The target is a bacterial prephenate dehydratase.

Target sequence: MAIEDIEVIHTLGPAGTNCEAAAHEWFRRRGREGSVHLHPTLEAAVGSLQDDPRIALLGCVAYPDLHTLVFSNLERFQMLDIFVMPTFNMVLASRTGDAPATVATHPAPQKLAPAGAQLSYANSNAQAALDCHLGKAEGCVTTAKAARSLGLKTVRDYGPVPMGFTIHAAA

Starting binder sequence: GEEELFDVFLEFVQELLGDDSEAAEVFARQAFDVIIARDADLREYARAFGPFPPETLEEYLPKLEYLYENR

Here is the predicted structure of the unmutated complex.
């Protein structure tokens, strides 16, 4: 089955996430149109897949335990492609736009926080933004999109982060 | 050779995942094979695998670059 036969991508939602953008970019790079279906988890997306080589799963290398999900499904689909694109901008944000002394962050991007800031850890970029929004920290390291959705002010914009995405389909 | 390059790539992926299980090894193999078959620039993909944590990328990238250039 050829990679060029793929017409449908299932991936992680909600709308406006990096995985959705990556699915559309993958079709765009190939000069093709296709449909993108969003799921609350990649595990749920796998549960909805048919053994149809025209239907693919898009994963993100940063997705927790993607490798375990792939391993559990080796009989159903194989990795056909991997590609790189920039993600949404990472930002330092605060409720007021003032530089924060305490910063909520997921451990992965924590070094983006200002030197000397006291860190509190969140399980996701979205949770870090929410912790800031709720007053649990003065600021957060998060995506520009998450910060904007909660009305947080950008203190510093770190730009986009390149990220790897994978395409899996029936073998 | 290519197997030495894979061994270092595997170590890199295992460190990033915090997991040295068979699942991590198979995932690394699949990614490696796709990268090598479709695009010669393993270095670009290593950066995309490792933007967080950057320390892991800094440790492994020079060795990957050396082995890639001498494959």
């Amino acid at each position: 089955m050829a990679i060029e036969d793929i017409e449908v991508i299932h991936t992680l939602g909600p709308a406006g996430t990096n995985c959705e953008a990556a699915a559309h970019e993958w079709f765009r790079r190939r000069g093709r149109e296709g449909s993108v279906h969003l799921h609350p988890t990649l595990e749920a997306a796998v549960g909805s897949l048919q053994d149809d080589p025209r239907i693919a799963l898009l994963g993100c290398v940063a997705y927790p335990d993607l490798h375990t999900l792939v391993f559990s499904n080796l009989e159903r689909f194989q990795m056909l492609d991997i590609f790189v694109m920039p993600t949404f901008n990472m930002v330092l944000a605060s409720r007021t736009g003032d530089a924060p002394a305490t910063v909520a962050t997921h451990p992965a991007p924590q070094k983006l926080a200002p030197a000397g800031a006291q860190l509190s850890y969140a399980n996701s970029n979205a949770q870090a933004a929410l912790d800031c929004h709720l007053g649990k920290a003065e600021g957060c390291v998060t995506t520009a999109k998450a910060a904007r959705s909660l009305g947080l002010k950008t203190v510093r914009d770190y730009g986009p982060v390149p990220m790897g995405f994978t395409i899996h389909a029936a073998a | 050779g290519e197997e030495e390059l894979f061994d270092v790539f595997l170590e890199f992926v295992q460190e990033l995942l915090g997991d040295d299980s068979e699942a991590a090894e198979v995932f690394a193999r699949q990614a490696f094979d796709v990268i090598i078959a479709r695009d010669a620039d393993l270095r670009e993909y290593a950066r995309a695998f490792g933007p967080f944590p950057p320390e892991t990328l800094e440790e492994y990238l020079p060795k990957l670059e050396y082995l890639y250039e001498n494959r």

All structures and outcomes were computed rather than measured, with each change judged from its predicted interface.

Swapping in L to Y at position 17, E to F at position 22 and F to I at position 27 left a far weaker predicted binder than the starting design, which served as the reference. In the reference, binder L17 lay against target H67, binder E22 against target F71, and binder F27 among target L66, H67, V70 and M79. The variant could not be placed reliably. Isoleucine may have filled that largely hydrophobic patch poorly, but its effect was not isolated.

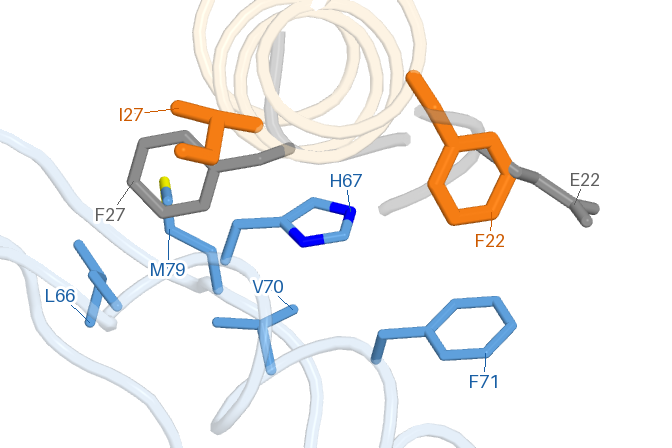
F to I at position 27 and E to F at position 22, with old side chains gray, new ones orange, and target L66, H67, V70, F71 and M79 blue. Here and below, any dashes link polar atoms that lie close in one sampled model; the description keeps to bonds found in a majority of the models.

Benchmarked against the reference, the variant with Y to K at position 45, A to D at position 48 and F to M at position 52 ranked far lower for predicted binding. Binder Y45 and A48 had together covered target F83, V84 and M163, while binder F52 rested on target A108, P109 and V161. No replacement held a stable contact, and the binder shifted. Charged side chains are costly to bury and probably suited this nonpolar surface badly.

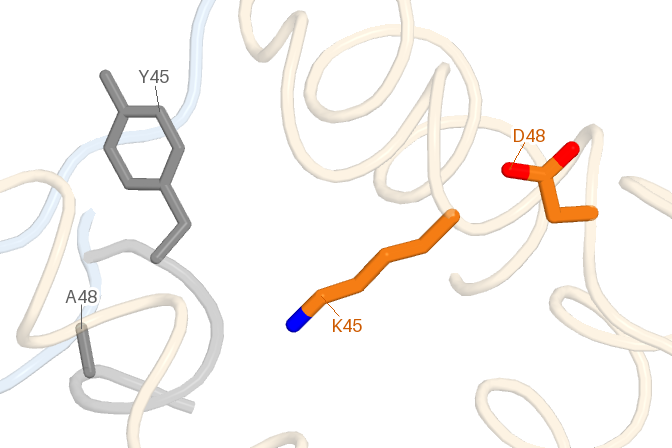
A to D at position 48 and Y to K at position 45, with the old binder superimposed on the new pose and no target residue near enough to draw.

With D to P at position 19, F to L at position 49 and E to A at position 55, the binder was predicted to be much looser than the reference. Binder D19's hydrogen bond to target H67 and binder E55's salt bridge to target K111 disappeared, as neither new side chain could make such bonds. Binder L49 still reached target V61 but not I82. Which loss mattered most was unresolved.

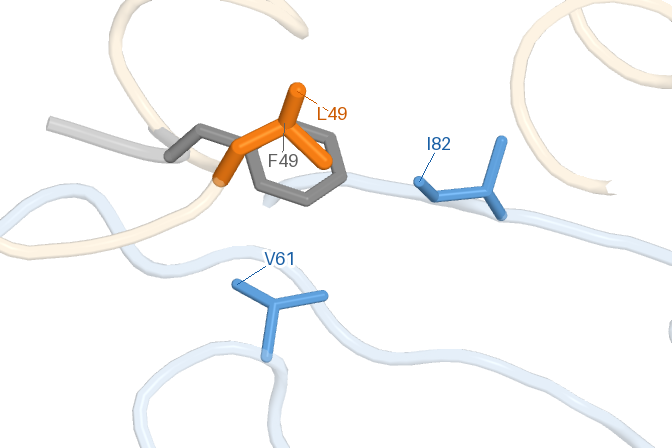
F to L at position 49, with target V61 and I82.

The variant with F to Y at position 27, Y to N at position 45 and F to H at position 49 was a far worse predicted binder than the reference. All three original rings had met hydrophobic target residues, and each replacement was more polar. That mismatch was a plausible cause, though no dependable pose emerged to confirm it.

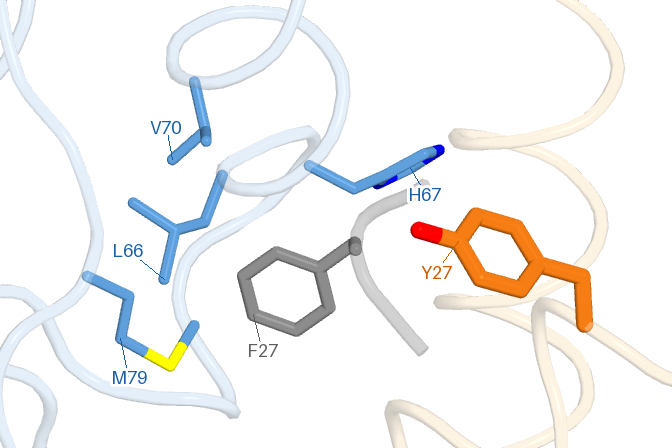
F to Y at position 27, overlaid on the reference pose, with target L66, H67, V70 and M79.

For E to K at position 22 with A to P at position 48, the prediction was strongly unfavorable. Binder K22 still leaned on target F71, but binder P48 gave up alanine's contacts with target V84 and M163, and the pose moved. Proline lacks a backbone amide hydrogen and may have distorted the binder's third helix.

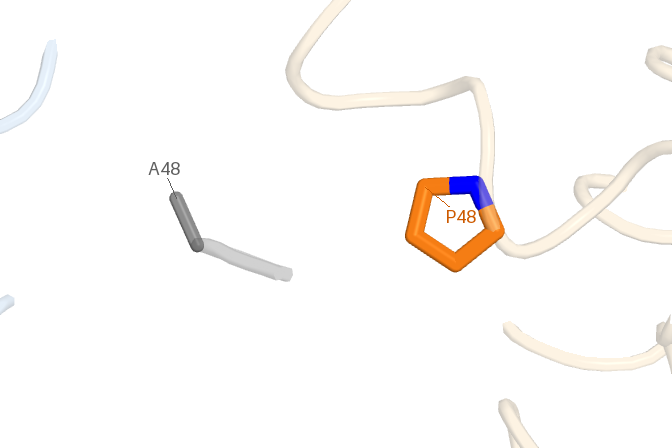
A to P at position 48, with the old binder superimposed on the new pose and no target residue near enough to draw.

Introducing V to L at position 26, R to I at position 38 and F to W at position 52 greatly weakened predicted binding relative to the reference. Binder V26 had touched target F71 and L74, and binder R38 had donated a hydrogen bond to the backbone of target L80. Isoleucine's side chain could not supply that bond, and the other swaps added bulk, but the variant's placement was too uncertain to establish a cause.

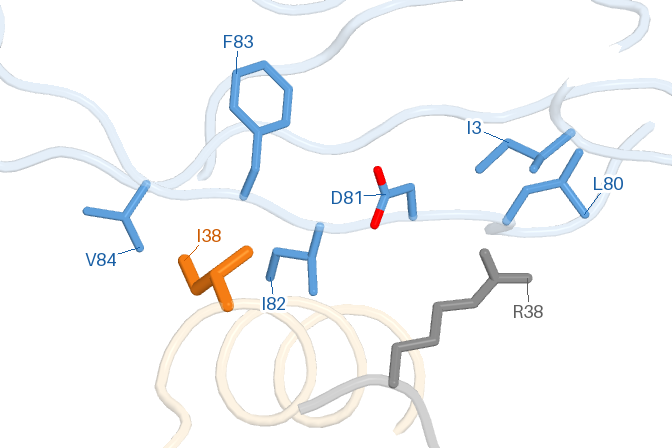
R to I at position 38, overlaid on the reference pose, with target I3 and L80 through V84.

Set against the reference, the variant with R to Y at position 38 and A to L at position 48 ranked far lower for predicted binding. It had no trustworthy pose. Losing arginine's reach to target L80 may have hurt, as may forcing leucine into the space alanine occupied beside target V84 and M163.

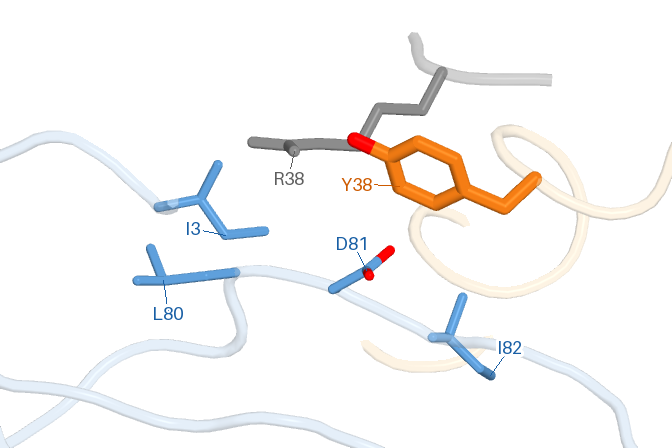
R to Y at position 38, overlaid on the reference pose, with target I3, L80, D81 and I82.

Next came L to K at position 17, D to T at position 19 and A to P at position 23, and the resulting binder was modelled as much looser than the reference. Binder positions 17 and 19 both let go of target H67, whereas binder P23 kept alanine's contacts with target H67 and F71. The binder shifted, bringing its L5 onto target I82, F83 and V84 as its Y45 withdrew. A poorer hold around target H67 may have allowed this rearrangement.

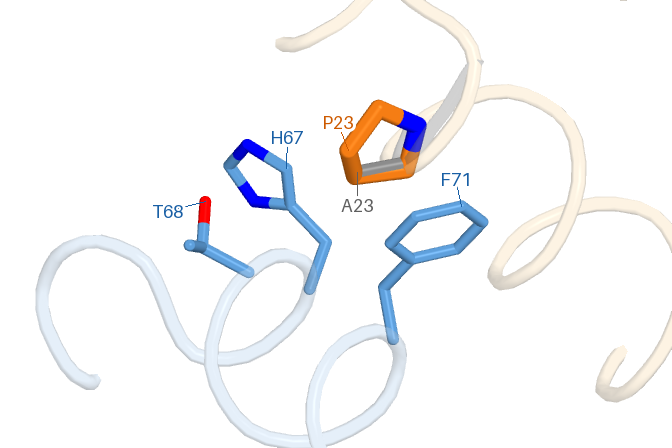
A to P at position 23, with target H67, T68 and F71.

The variant carrying A to N at positions 23 and 24 and Y to L at position 45 was a far worse predicted binder than the reference. Binder N23 stayed against target H67 and F71. Binder N24 gained a hydrogen bond to that histidine, but binder D19 lost its own. Binder L45 met target I82 instead of F83 and V84. The new bond apparently did not compensate for these losses.

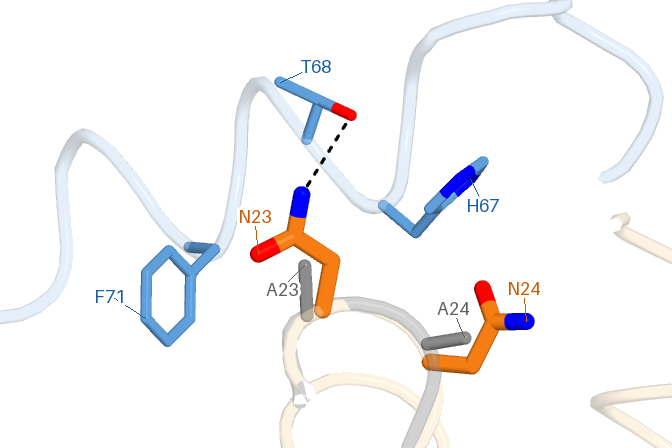
A to N at positions 23 and 24, with target H67, T68 and F71.

The computed effect of E to S at position 11, L to F at position 17 and R to K at position 38 was strongly unfavorable. Binder E11 had made no lasting target contact, unlike binder L17 and R38, and the new contacts could not be determined. Keeping a positive charge at position 38 was not enough to preserve predicted binding in this combination.

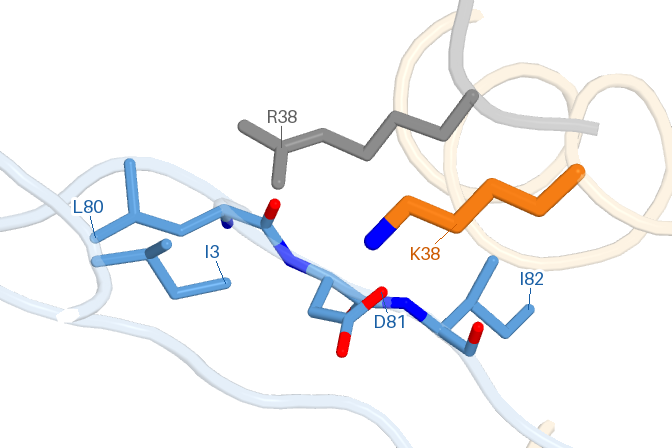
R to K at position 38, overlaid on the reference pose, with target I3, L80, D81 and I82.

Swapping in D to A at position 19, A to F at position 23 and R to Q at position 38 left a far weaker predicted binder than the reference. Two hydrogen-bonding residues were replaced, and a large ring took alanine's place beside target H67 and F71. Lost bonds or crowding were possible causes, but no reliable pose was available to distinguish them.

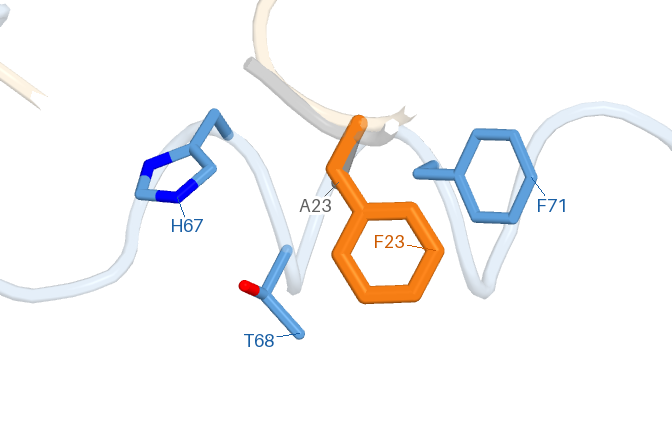
A to F at position 23, with target H67, T68 and F71.

Compared with the reference, the variant with E to I at position 22, F to L at position 49 and E to Q at position 55 ranked lower for predicted binding. Binder I22 remained on target F71, but binder L49 and Q55 had no stable partners, and binder L17 and Y45 lost contacts as the pose moved. Removing the charge that paired with target K111 may have contributed.

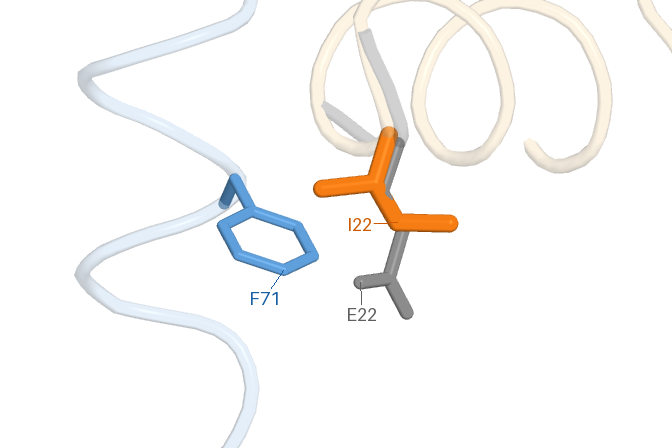
E to I at position 22, with target F71.

With A to V at position 40, Y to F at position 45 and E to K at position 59, the binder was predicted to be tighter than the reference. Binder V40 now grazed target I82, while binder position 59 still had no regular partner. Where binder Y45 had met target F83 and V84, its replacement met target V61, I82 and V84. Shedding the hydroxyl plausibly let the ring settle among these nonpolar side chains, although no swap was tested alone. Binder R38, E44 and A48 also gained contacts with target D81, V84 and P162, respectively. This variant became the reference.

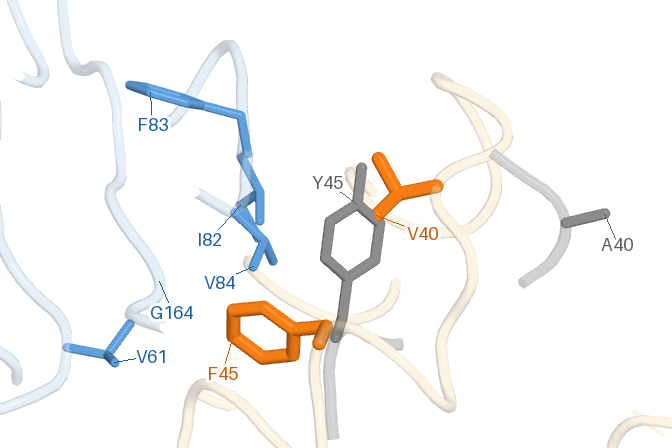
Y to F at position 45 and A to V at position 40, with target V61, I82, F83, V84 and G164.

The variant adding L to V at position 16 and P to H at position 53 was a better predicted binder than the new reference. Neither new side chain consistently touched the target. Binder P53's glancing contact with target K111 vanished, as did binder R38's packing against target D81, so the contacts did not explain the gain. Both swaps were carried forward into the reference.

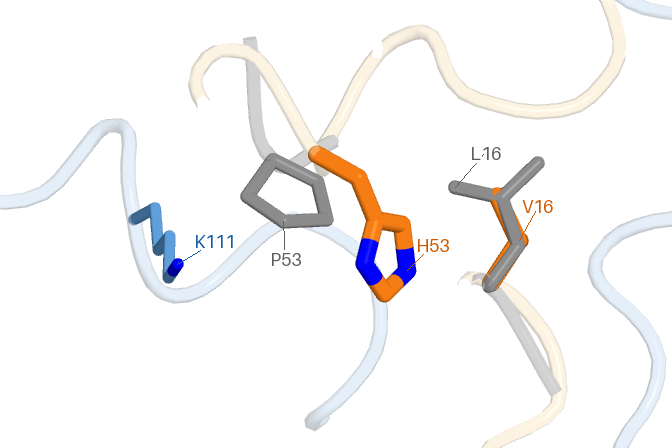
P to H at position 53 and L to V at position 16, with target K111.

For A to P at position 23 with F to L at position 49, the prediction was essentially no effect, and the reference was retained. Binder P23 kept the contacts with target H67 and F71, and binder L49 kept the one with target V61. Proline is often tolerated near the start of a helix, which may have applied here. Both swaps had appeared in much weaker predicted binders, suggesting that their companions or the earlier background accounted for those losses.

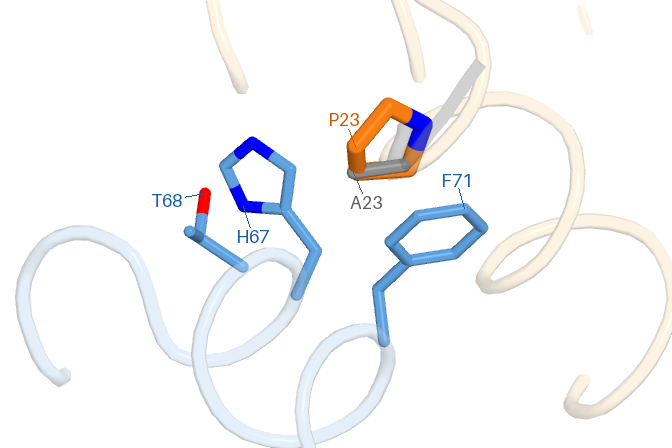
A to P at position 23, with target H67, T68 and F71.

Introducing A to M at position 23 and F to L at positions 27 and 49 left a weaker predicted binder than the reference. Binder M23 additionally reached target T68, and binder L49 stayed on target V61. Binder L27 held target H67 and V70 but lost L66 and M79. Since leucine at position 49 had just been tolerated, the missing ring at position 27 was a likely cause, though methionine could not be excluded.

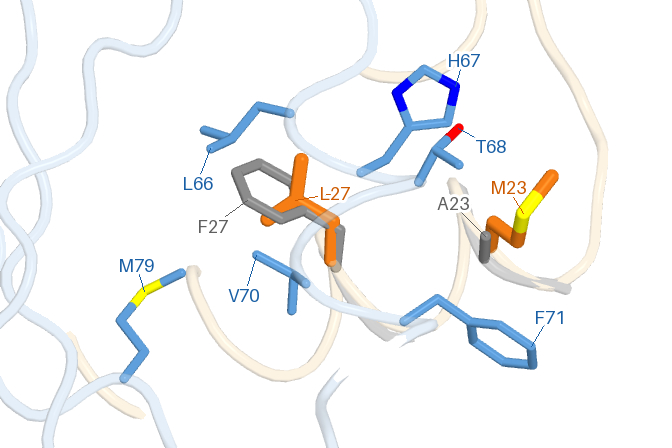
F to L at position 27 and A to M at position 23, with target L66, H67, T68, V70, F71 and M79.

Benchmarked against the reference, the variant with A to P at position 23 and A to M at position 31 ranked about equally for predicted binding. Binder P23 again preserved alanine's contacts, and binder M31 pressed against target M79 and I82, which alanine had only brushed. The fuller packing brought no evident benefit, and neither swap was kept.

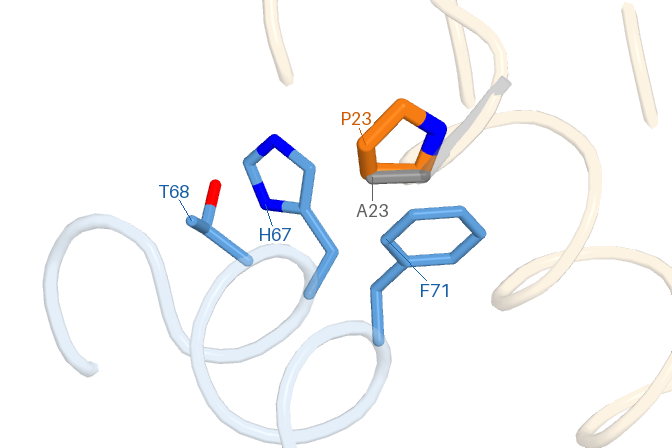
A to P at position 23, with target H67, T68 and F71.

The best design therefore carried L to V at position 16, A to V at position 40, Y to F at position 45, P to H at position 53 and E to K at position 59. It ranked far above the start for predicted binding, with a confidently modelled interface.

Final binder sequence: GEEELFDVFLEFVQEVLGDDSEAAEVFARQAFDVIIARDVDLREFARAFGPFHPETLEKYLPKLEYLYENR

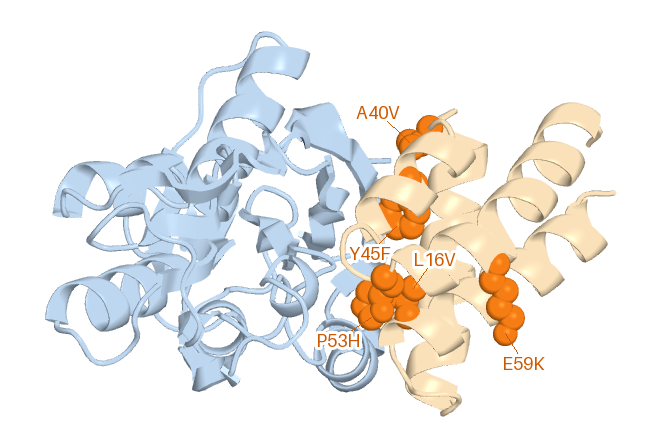
The whole final complex, with the target pale blue, the binder pale orange and side chains that differ from the start as orange spheres.

Overall, the predictions favored a largely hydrophobic face built on the binder's second and third helices. They favored phenylalanine at binder position 27 against target L66, H67, V70 and M79, at position 45 against target V61 and I82, and at loop position 52 against target A108, P109 and V161. Aliphatic binder V26 covered target F71 and L74, while binder V34, I35 and V40 gathered around target I82. Compact residues suited binder positions 23 (alanine or proline) and 48 (alanine, whose backbone hydrogen-bonded to target G164). Position 31 accepted alanine or methionine, and position 49 phenylalanine or leucine.

Among polar residues, the predictions favored keeping binder D19, hydrogen-bonded to target H67, and binder R38, which formed a salt bridge with target D81 in the final model despite nearby target R30. They disfavored variants that replaced either residue, altered binder F27 or F52, put charged or nonaromatic side chains at position 45, or placed charge, bulk or proline at position 48. Because every variant combined swaps, these preferences for individual positions remained inferences.